# A nanobody against a Bacteroidota HicB family antitoxin

A tyrosine in a loop, just ahead of a short strand, was the landmark of this site on a type II toxin-antitoxin system HicB family antitoxin from Bacteroidota. Around it lay a neighbouring strand, one face of a helix and several acidic side chains. All structures and binding effects described here were computed, and none was measured.

Target sequence: MRKLRAIISKGPEDYGAWIEKFPGVYGAGETVAEAKKNLKEGLKLYVKHNEVPDWLKNKEYVVIYKYDSQSFLNYFKGIFTNAALERLSGINQRQINHYATGRKKPRPEQLKKLEIGIHKLAGELLAVEL

Starting nanobody: QVQLVESGGGLVQPGRSLRLSCAASGYPIRYLSMAWYRQAPGKQRELVASIGTRGSTKYADSVKGRFTISRDNGKNTVYLQMNSLKPEDTAVYYCNVRHGNYWGQGTQVTVSS

Modelled complex:
């Protein structure tokens, strides 16, 4: 299965989304969800109006989302509290809030702690039966 | 790829109005946040106005109340209505896709008595 890497980034007052190594397809929005939706609609139009490989036409891919820290934290705010993110990552809640507001930018090591924490949770969730 | 072409610039007297147009092609602007920037000689390029996908707007303090950004997604065009022009508004005006490196070639606005 091919991977499309979609980049999600916070601008001064809104969010942008684009596909890495795929120029000419963009989405913007006042929320991350809107930017992602508009990116998907833009990609549909691109496929409709251009010659593209069969795997892209047939949707034989998965989308990998690469967020900047601010976009990630704001998008998942309704799912994760800062306390939950601290438990998952070991990063102090006040520091997480600074990353979410854009007051501070996390170093790569802090981003890795967040990523490892959420991936560990994802593995645990897959093992759950109710 | 989106291409942007600005038009509507010119030489006008202070107090007059101009309307700039930014015609986009190659991609629908309805999925994009759009902006106007300007650059006066010897100065850095500055944001003049922006308009989001849902029509929300933001303006530089120096132009609030005088300039209006708007969009017509059906014509794939963004506008800047510039009223009560002042000599300090003299600059090259650029249309821009926010979050991308897509710029028009610019249109000159000169406000001189």
């Amino acid at each position: 299965m091919r991977k499309l890497r979609a980049i999600i980034s916070k601008g001064p007052e809104d969010y942008g989304a684009w596909i890495e190594k795929f120029p000419g397809v963009y989405g913007a929005g006042e929320t991350v969800a809107e930017a992602k939706k508009n990116l998907k609609e833009g990609l549909k139009l691109y496929v409709k109006h251009n010659e593209v490989p069969d795997w892209l036409k047939n949707k034989e891919y998965v989308v990998i989302y690469k967020y900047d820290s601010q976009s990630f934290l704001n998008y998942f705010k309704g799912i994760f509290t800062n306390a939950a993110l601290e438990r998952l990552s070991g990063i102090n809640q006040r520091q997480i809030n600074h990353y979410a507001t854009g007051r501070k930018k996390p170093r790569p090591e802090q981003l890795k702690k967040l990523e490892i924490g959420i991936h560990k949770l994802a593995g645990e969730l897959l093992a759950v039966e109710l | 790829q989106v291409q942007l072409v600005e038009s509507g610039g010119g030489l006008v007297q202070p107090g007059r109005s101009l309307r700039l147009s930014c015609a986009a092609s190659g991609y629908p602007i309805r999925y994009l946040s759009m902006a106007w920037y300007r650059q006066a000689p010897g100065k850095q390029r500055e944001l003049v106005a922006s308009i989001g996908t849902r029509g929300s707007t933001k303006y530089a303090d120096s132009v609030k109340g005088r300039f209006t950004i708007s969009r017509d997604n059906g014509k794939n065009t963004v506008y800047l209505q510039m009223n009560s022009l002042k000599p300090e508004d003299t600059a090259v005006y650029y249309c821009n896709v926010r979050h991308g490196n897509y710029w028009g070639q610019g249109t000159q606005v000169t406000v001189s008595s």

Residues are numbered sequentially along each chain, not by an antibody scheme. Every mutation was in the nanobody, and each mutant was built from and compared with the best design so far, called the incumbent.

## The target's strands and acidic patch

H99V changed a CDR3 histidine that hydrogen-bonded to the target's Asp14 and lay against Asp14, Tyr15 and Gly16. With valine swapped in, the nanobody was predicted to be a stronger binder, and this mutant became the incumbent. Val99 rested on the target's Gly16, Trp18 and Tyr26, and the binder's Tyr102 moved its hydrogen bond from the backbone of target Gly24 to Tyr26. Binder Tyr27 lost touch with target Gly42, and binder Arg98 lost its salt bridge to target Glu13. A compact hydrophobic side chain against aromatic rings probably outweighed these losses.

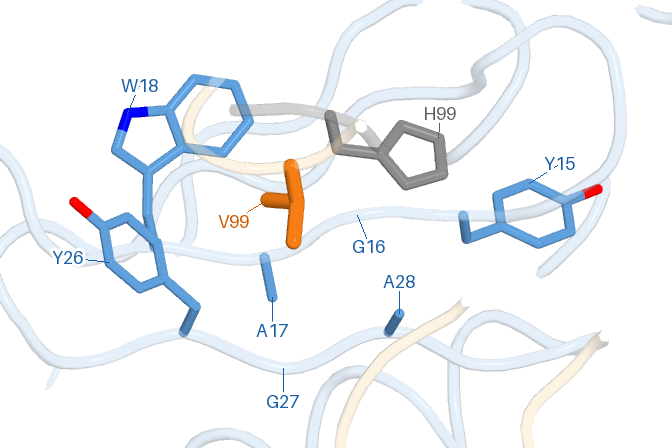
H99V near target Gly16, Trp18 and Tyr26, with the old side chain gray, the new one orange and target residues blue. Each close-up shows one of several predicted models, with close polar atoms joined by dashes; the text follows the consensus of the predictions, so the two can differ.

R54E and S56A came together in CDR2. Arg54 had lain against the target's Glu30 and Glu34, forming a salt bridge with Glu34, and both old residues had hydrogen-bonded to Glu30. After these mutations, predicted binding was much looser, and no reliable binding mode emerged. A new negative charge among glutamates and the loss of a hydroxyl were both plausible causes.

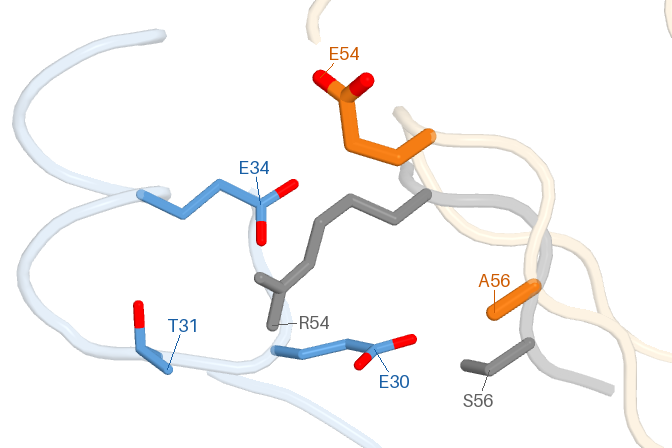
R54E and S56A beside target Glu30, Thr31 and Glu34.

S50A and T53I replaced a CDR2 serine that hydrogen-bonded to target Glu13 and a threonine that sat on target Ala28 while hydrogen-bonding to Glu34. Given this pair, expected binding was greatly diminished. The nanobody could not be placed with confidence. Each mutation removed a hydroxyl that partnered a carboxylate, so either could have been responsible.

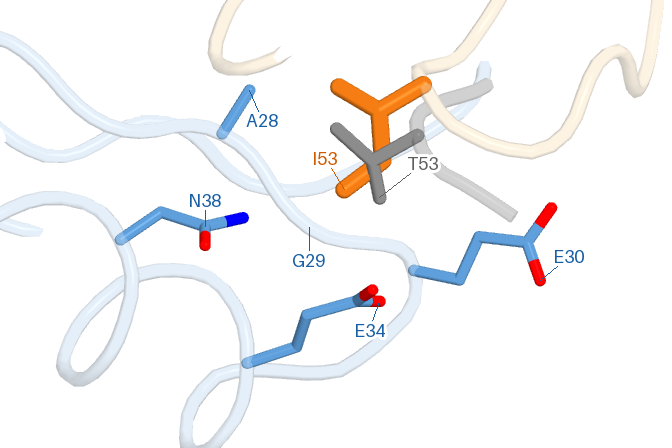
T53I among target Ala28, Glu30, Glu34 and Asn38.

## The target's Tyr26 and Glu34

G100Q added a side chain in CDR3, where glycine had only grazed the target's Tyr26. With glutamine swapped in, the design was modelled as a weaker binder. Gln100 reached target Trp18 and Tyr26, and the Tyr27 and Arg98 contacts lost with H99V returned, but binder Tyr102 gave up its hydrogen bond to Tyr26. The added contacts did not explain the decline; the loop may have needed the flexibility of glycine.

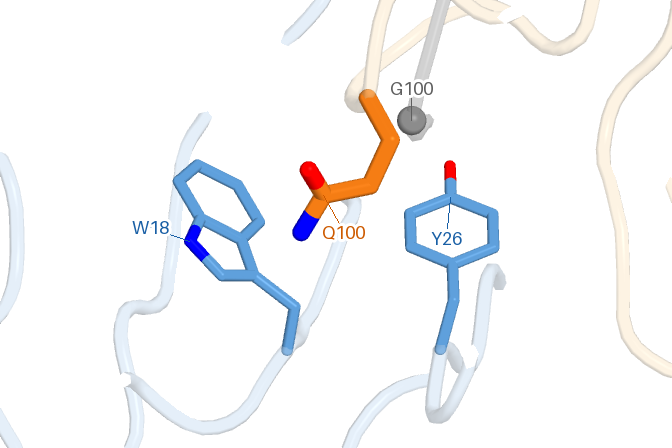
G100Q next to target Trp18 and Tyr26.

L32V shortened the CDR1 leucine that pressed against the target's Tyr26. After this mutation, the nanobody was predicted to bind far more loosely. Val32 still touched Tyr26, so the contacts alone did not account for the drop. Valine branches closer to the backbone and has less reach, and may have fitted the space beside the ring poorly.

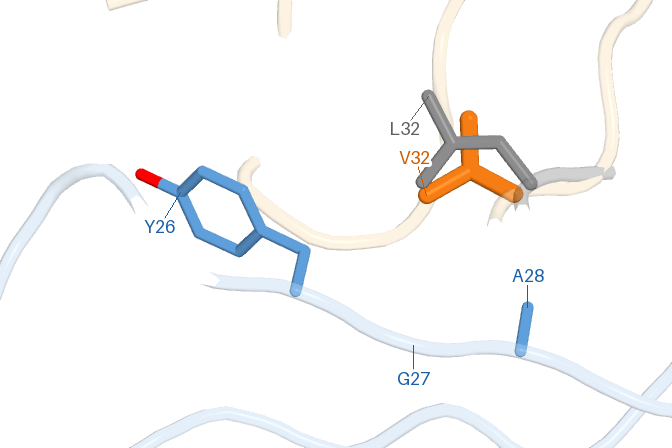
L32V beside target Tyr26, Gly27 and Ala28.

T53S removed a methyl group from the CDR2 threonine that touched target Ala28 and hydrogen-bonded to Glu34. Given serine here, binding was expected to be diminished. Ser53 kept the hydrogen bond but no longer reached Ala28, and binder Arg54 stopped lying against target Glu30. Threonine seemed to do two jobs, with its hydroxyl serving the acid and its methyl filling the space over the alanine.

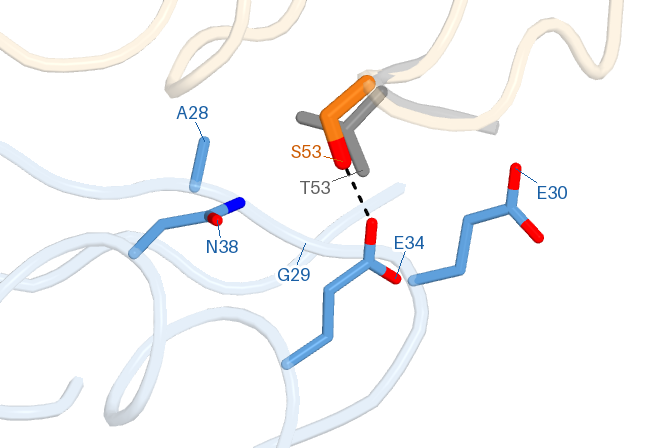
T53S near target Ala28, Glu30 and Glu34.

R54Y put an aromatic ring in place of the CDR2 arginine that engaged target Glu30 and Glu34. Swapping it in produced a much weaker binder in the predictions. Tyr54 still leaned on Glu34, but the salt bridge and the contacts with Glu30 were gone, and binder Lys58 lost touch with target Glu13. This acidic patch probably called for a positive charge, which bulk could not replace.

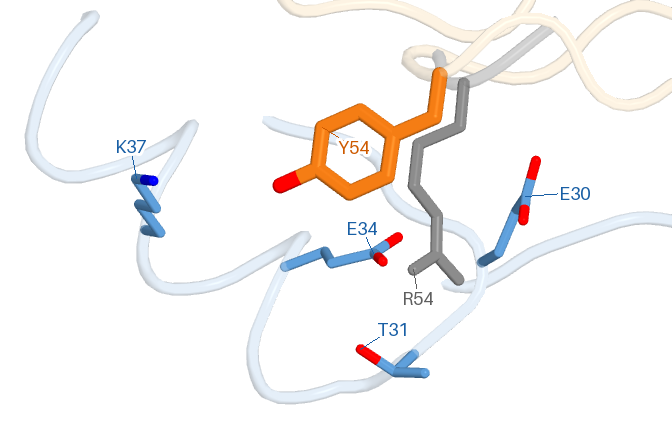
R54Y facing target Glu30, Glu34 and Lys37.

The next mutant combined R54Y with S56R, replacing both the arginine paired with target Glu34 and the serine hydrogen-bonded to Glu30. After both mutations, computed binding was far looser than the incumbent's. Tyr54 touched Glu34 and Arg56 touched Glu30, but neither formed a hydrogen bond or salt bridge. A positive charge two positions along did not rescue R54Y, suggesting that its placement mattered.

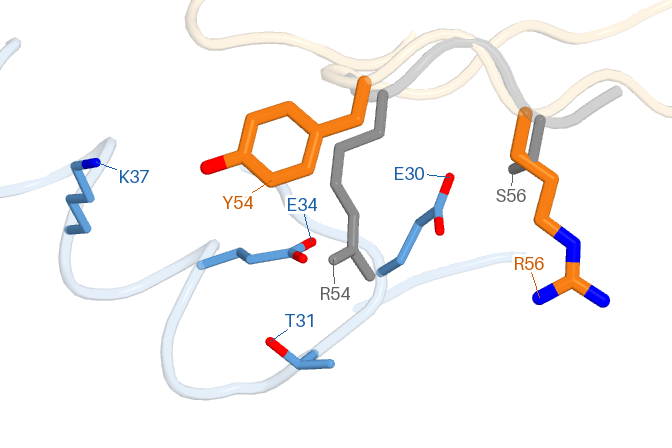
R54Y and S56R near target Glu30 and Glu34.

L32R brought a long, charged side chain to the CDR1 position where leucine met the target's Tyr26. Given arginine there, the expectation was sharply diminished binding. No dependable complex was obtained. The spot probably needed a nonpolar group of leucine's shape and could not accommodate a charged one.

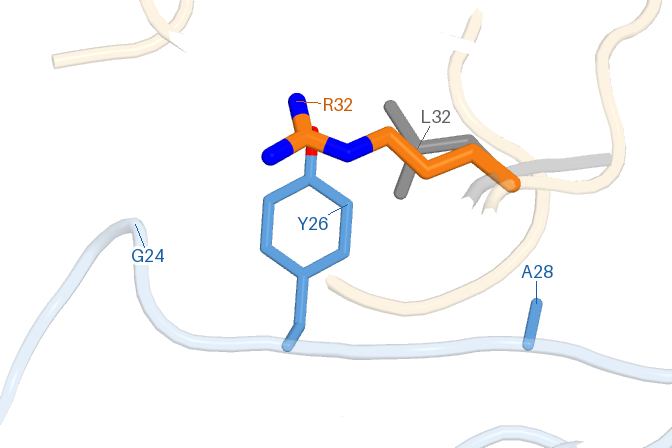
L32R near target Gly24, Tyr26 and Ala28.

Y102R replaced the CDR3 tyrosine that rested on the target's Tyr26 and hydrogen-bonded to it. With arginine swapped in, the mutant was predicted to bind about as well as the incumbent, which stayed in place. Arg102 made no lasting contact with the target, while binder Tyr27 regained target Gly42. Either Tyr102 contributed little or the small shift in CDR1 made up for its loss.

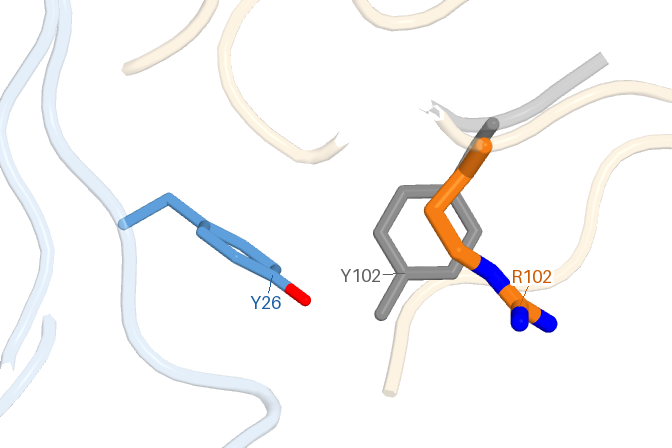
Y102R beside target Tyr26.

L32A and R98F altered the CDR1 leucine on target Tyr26 and a CDR3 arginine that, in this incumbent, touched target Gly11. After the pair, the nanobody was expected to bind much more loosely, and its position on the target was uncertain. Alanine probably left a gap beside Tyr26, consistent with the other mutations of Leu32, but the effect of Phe98 could not be separated out.

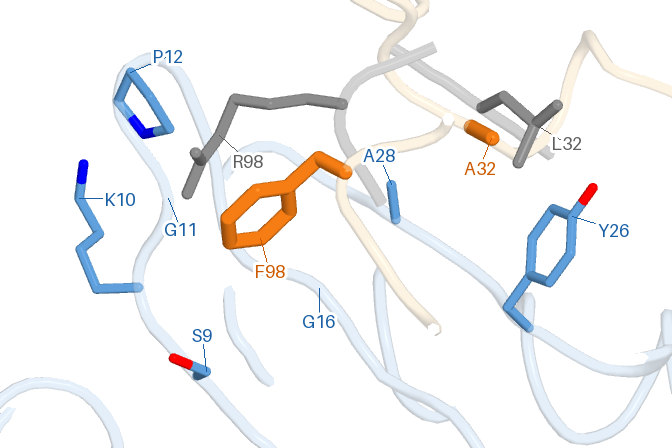
R98F and L32A with target Gly11, Pro12, Tyr26 and Ala28.

## The loops bearing Glu13 and Glu30

G52T and K58Y changed a CDR2 glycine that scarcely reached target Glu30 and a lysine that lay against target Glu13. Given these mutations, expected binding was improved, and both were carried forward in the new incumbent. Thr52 sat against Glu30 and hydrogen-bonded to it, while Tyr58 took over the contact with Glu13. The added hydroxyl offered a likely explanation, but the ring may have helped too, and neither mutation was tested alone.

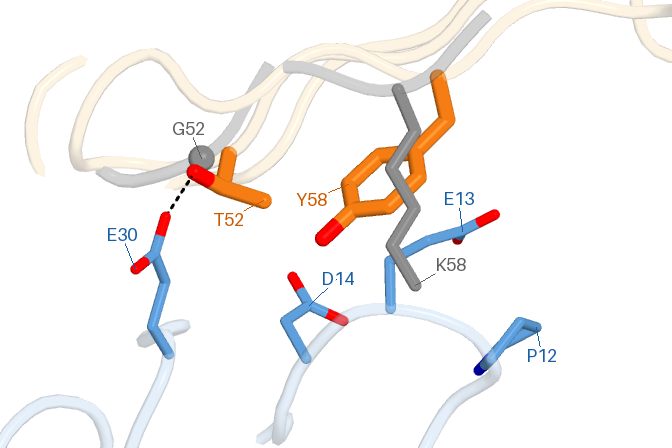
G52T and K58Y near target Glu13, Asp14 and Glu30.

S56T added a methyl group to the CDR2 serine that hydrogen-bonded to target Glu30. With threonine swapped in, predicted binding ended up much like the incumbent's, and serine was retained. Thr56 made the same hydrogen bond, so the methyl appeared to be tolerated without adding anything.

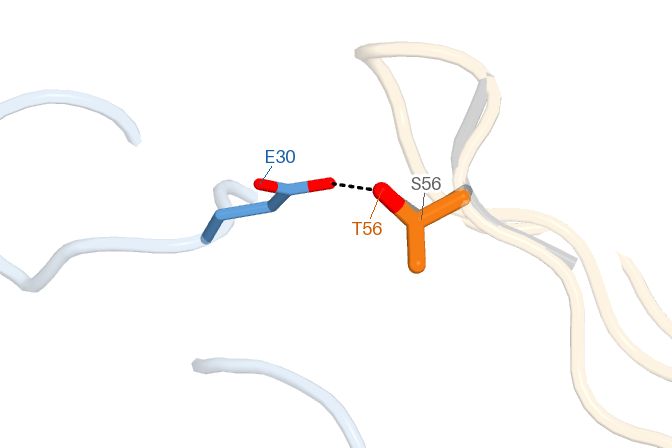
S56T beside target Glu30.

Y27R and R54S spanned two loops of the binder. Tyr27 in CDR1 had covered target Val25 and Tyr26 and hydrogen-bonded to the Tyr26 backbone, while Arg54 in CDR2 had touched Glu30 and held the salt bridge to Glu34. After these mutations, modelled binding was far looser, with no convincing placement on the target. Losing the Arg54 charge may have been enough, as R54Y suggested, so the separate cost of replacing Tyr27 remained unknown.

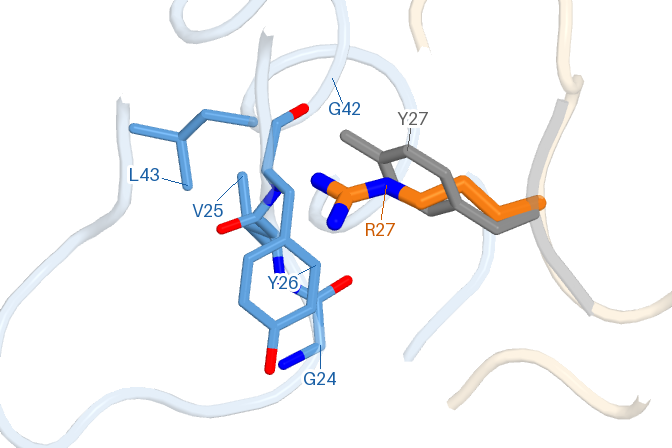
Y27R, overlaid on the incumbent's pose, near target Gly24, Val25, Tyr26 and Gly42.

S56I and Y58F each took a hydroxyl out of CDR2, where Ser56 had hydrogen-bonded to target Glu30 and Tyr58 had rested on Glu13. Given both, binding was expected to be greatly diminished. Ile56 touched Glu30 without a hydrogen bond, and Phe58 stayed on Glu13. New contacts from binder Tyr27 to target Gly24 and from binder Arg98 to target Gly11 did not compensate. Since threonine had been tolerated at position 56, losing that hydroxyl was the likelier cause, though Phe58 could not be cleared.

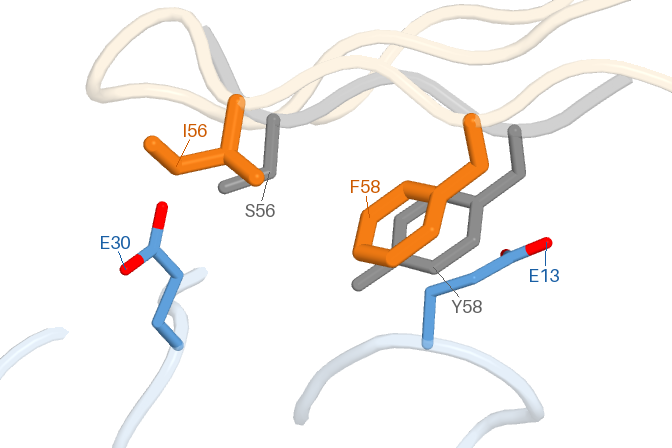
Y58F and S56I beside target Glu13 and Glu30.

## CDR1 along the target's strand and helix

L32F and T53Y placed rings where the binder's leucine had met target Tyr26 and its threonine had met Ala28 and Glu34. With these swapped in, the design was predicted to be a much weaker binder. It had no well-defined binding mode. Both positions lay close to the target's short strand, and either ring may have been too large.

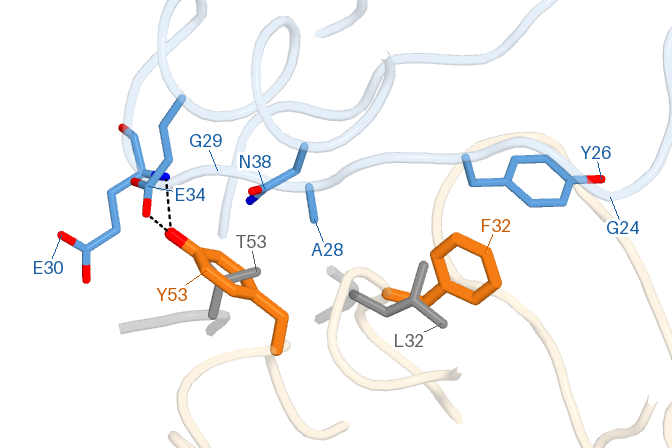
T53Y and L32F around target Tyr26, Ala28 and Glu34.

L32Y alone exchanged the CDR1 leucine on target Tyr26 for a tyrosine. After this mutation, the nanobody was expected to bind far more loosely, and its placement was again unreliable. Smaller, charged and aromatic replacements had now all fared badly, which pointed to a close fit for leucine's particular size and shape.

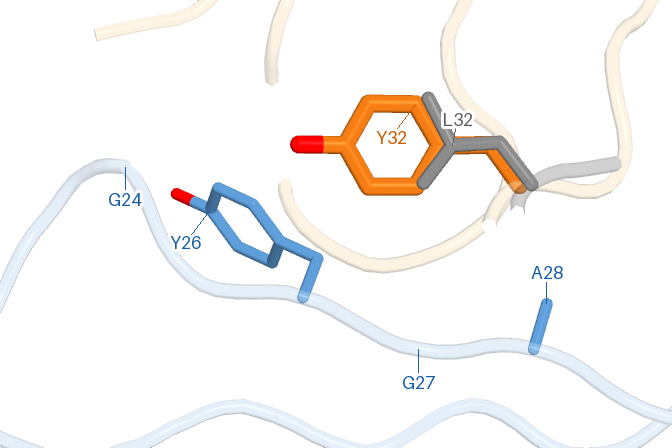
L32Y near target Tyr26, Gly27 and Ala28.

Y31L replaced a CDR1 tyrosine whose backbone hydrogen-bonded to that of target Ala28, and which lay against Asn38, Glu41 and Gly42 of the target's helix. Given leucine here, expected binding was improved, and the mutant became the incumbent. Leu31 kept the backbone bond and the contacts with Asn38 and Glu41, but no longer reached Gly42. Binder Arg30 gained a salt bridge to target Glu41, and binder Arg98 moved its salt bridge from target Asp14 to Glu13. The smaller side chain may have made room for Arg30 to approach the helix.

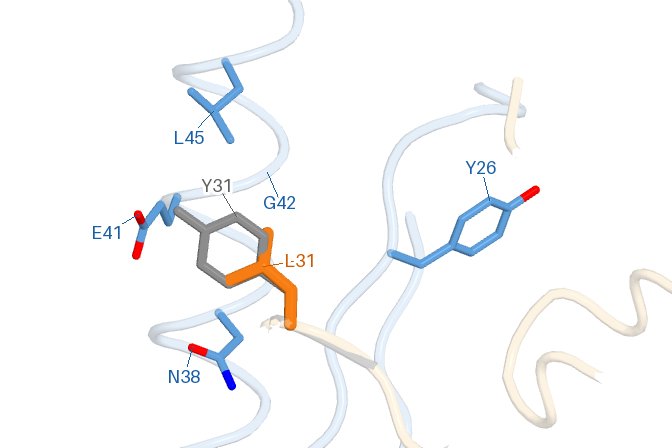
Y31L facing target Asn38, Glu41, Gly42 and Leu45.

## The whole interface

The best design carried Y31L, G52T, K58Y and H99V. It was predicted to bind far better than the starting nanobody, and its interface was modelled with confidence.

Final nanobody: QVQLVESGGGLVQPGRSLRLSCAASGYPIRLLSMAWYRQAPGKQRELVASITTRGSTYYADSVKGRFTISRDNGKNTVYLQMNSLKPEDTAVYYCNVRVGNYWGQGTQVTVSS

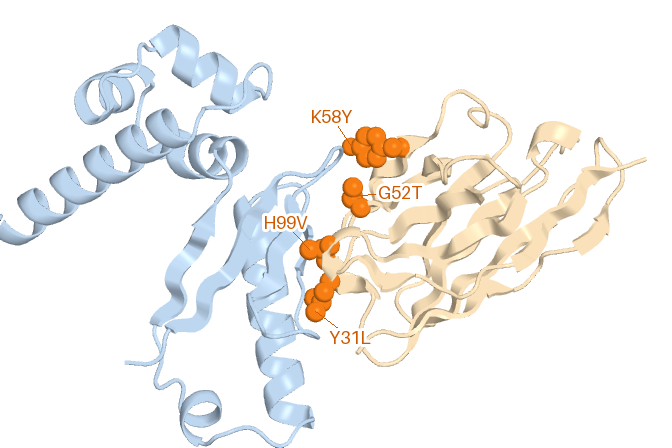
The final complex, with the target pale blue, the nanobody pale orange and side chains that differ from the start shown as orange spheres.

Around the target's Tyr26 and Trp18, the predictions favored well-fitted nonpolar side chains: leucine at binder position 32 and valine at 99, with glycine preferred to glutamine at 100. Binder Tyr27 also covered Tyr26 but was never mutated alone, while Tyr102 could give way to arginine with little predicted change. Against the target's helix, leucine was favored over tyrosine at binder position 31, keeping the backbone bond to Ala28 while the neighbouring Arg30 paired with Glu41.

At the target's Glu30 and Glu34, the predictions favored a positive charge and small hydroxyl-bearing side chains in CDR2. That meant arginine at 54, threonine at 53 and serine or threonine at 56. Threonine at 52 was favored as a pair with tyrosine at 58, which rested on target Glu13.

The predictions argued against every tested replacement of the binder's Leu32 or Arg54, and against trimming or enlarging Thr53. Mutants that stripped hydroxyls from CDR2 also fared poorly, although those mutations always came in pairs. Merely touching a target glutamate appeared to be no substitute for a hydrogen bond or salt bridge to it.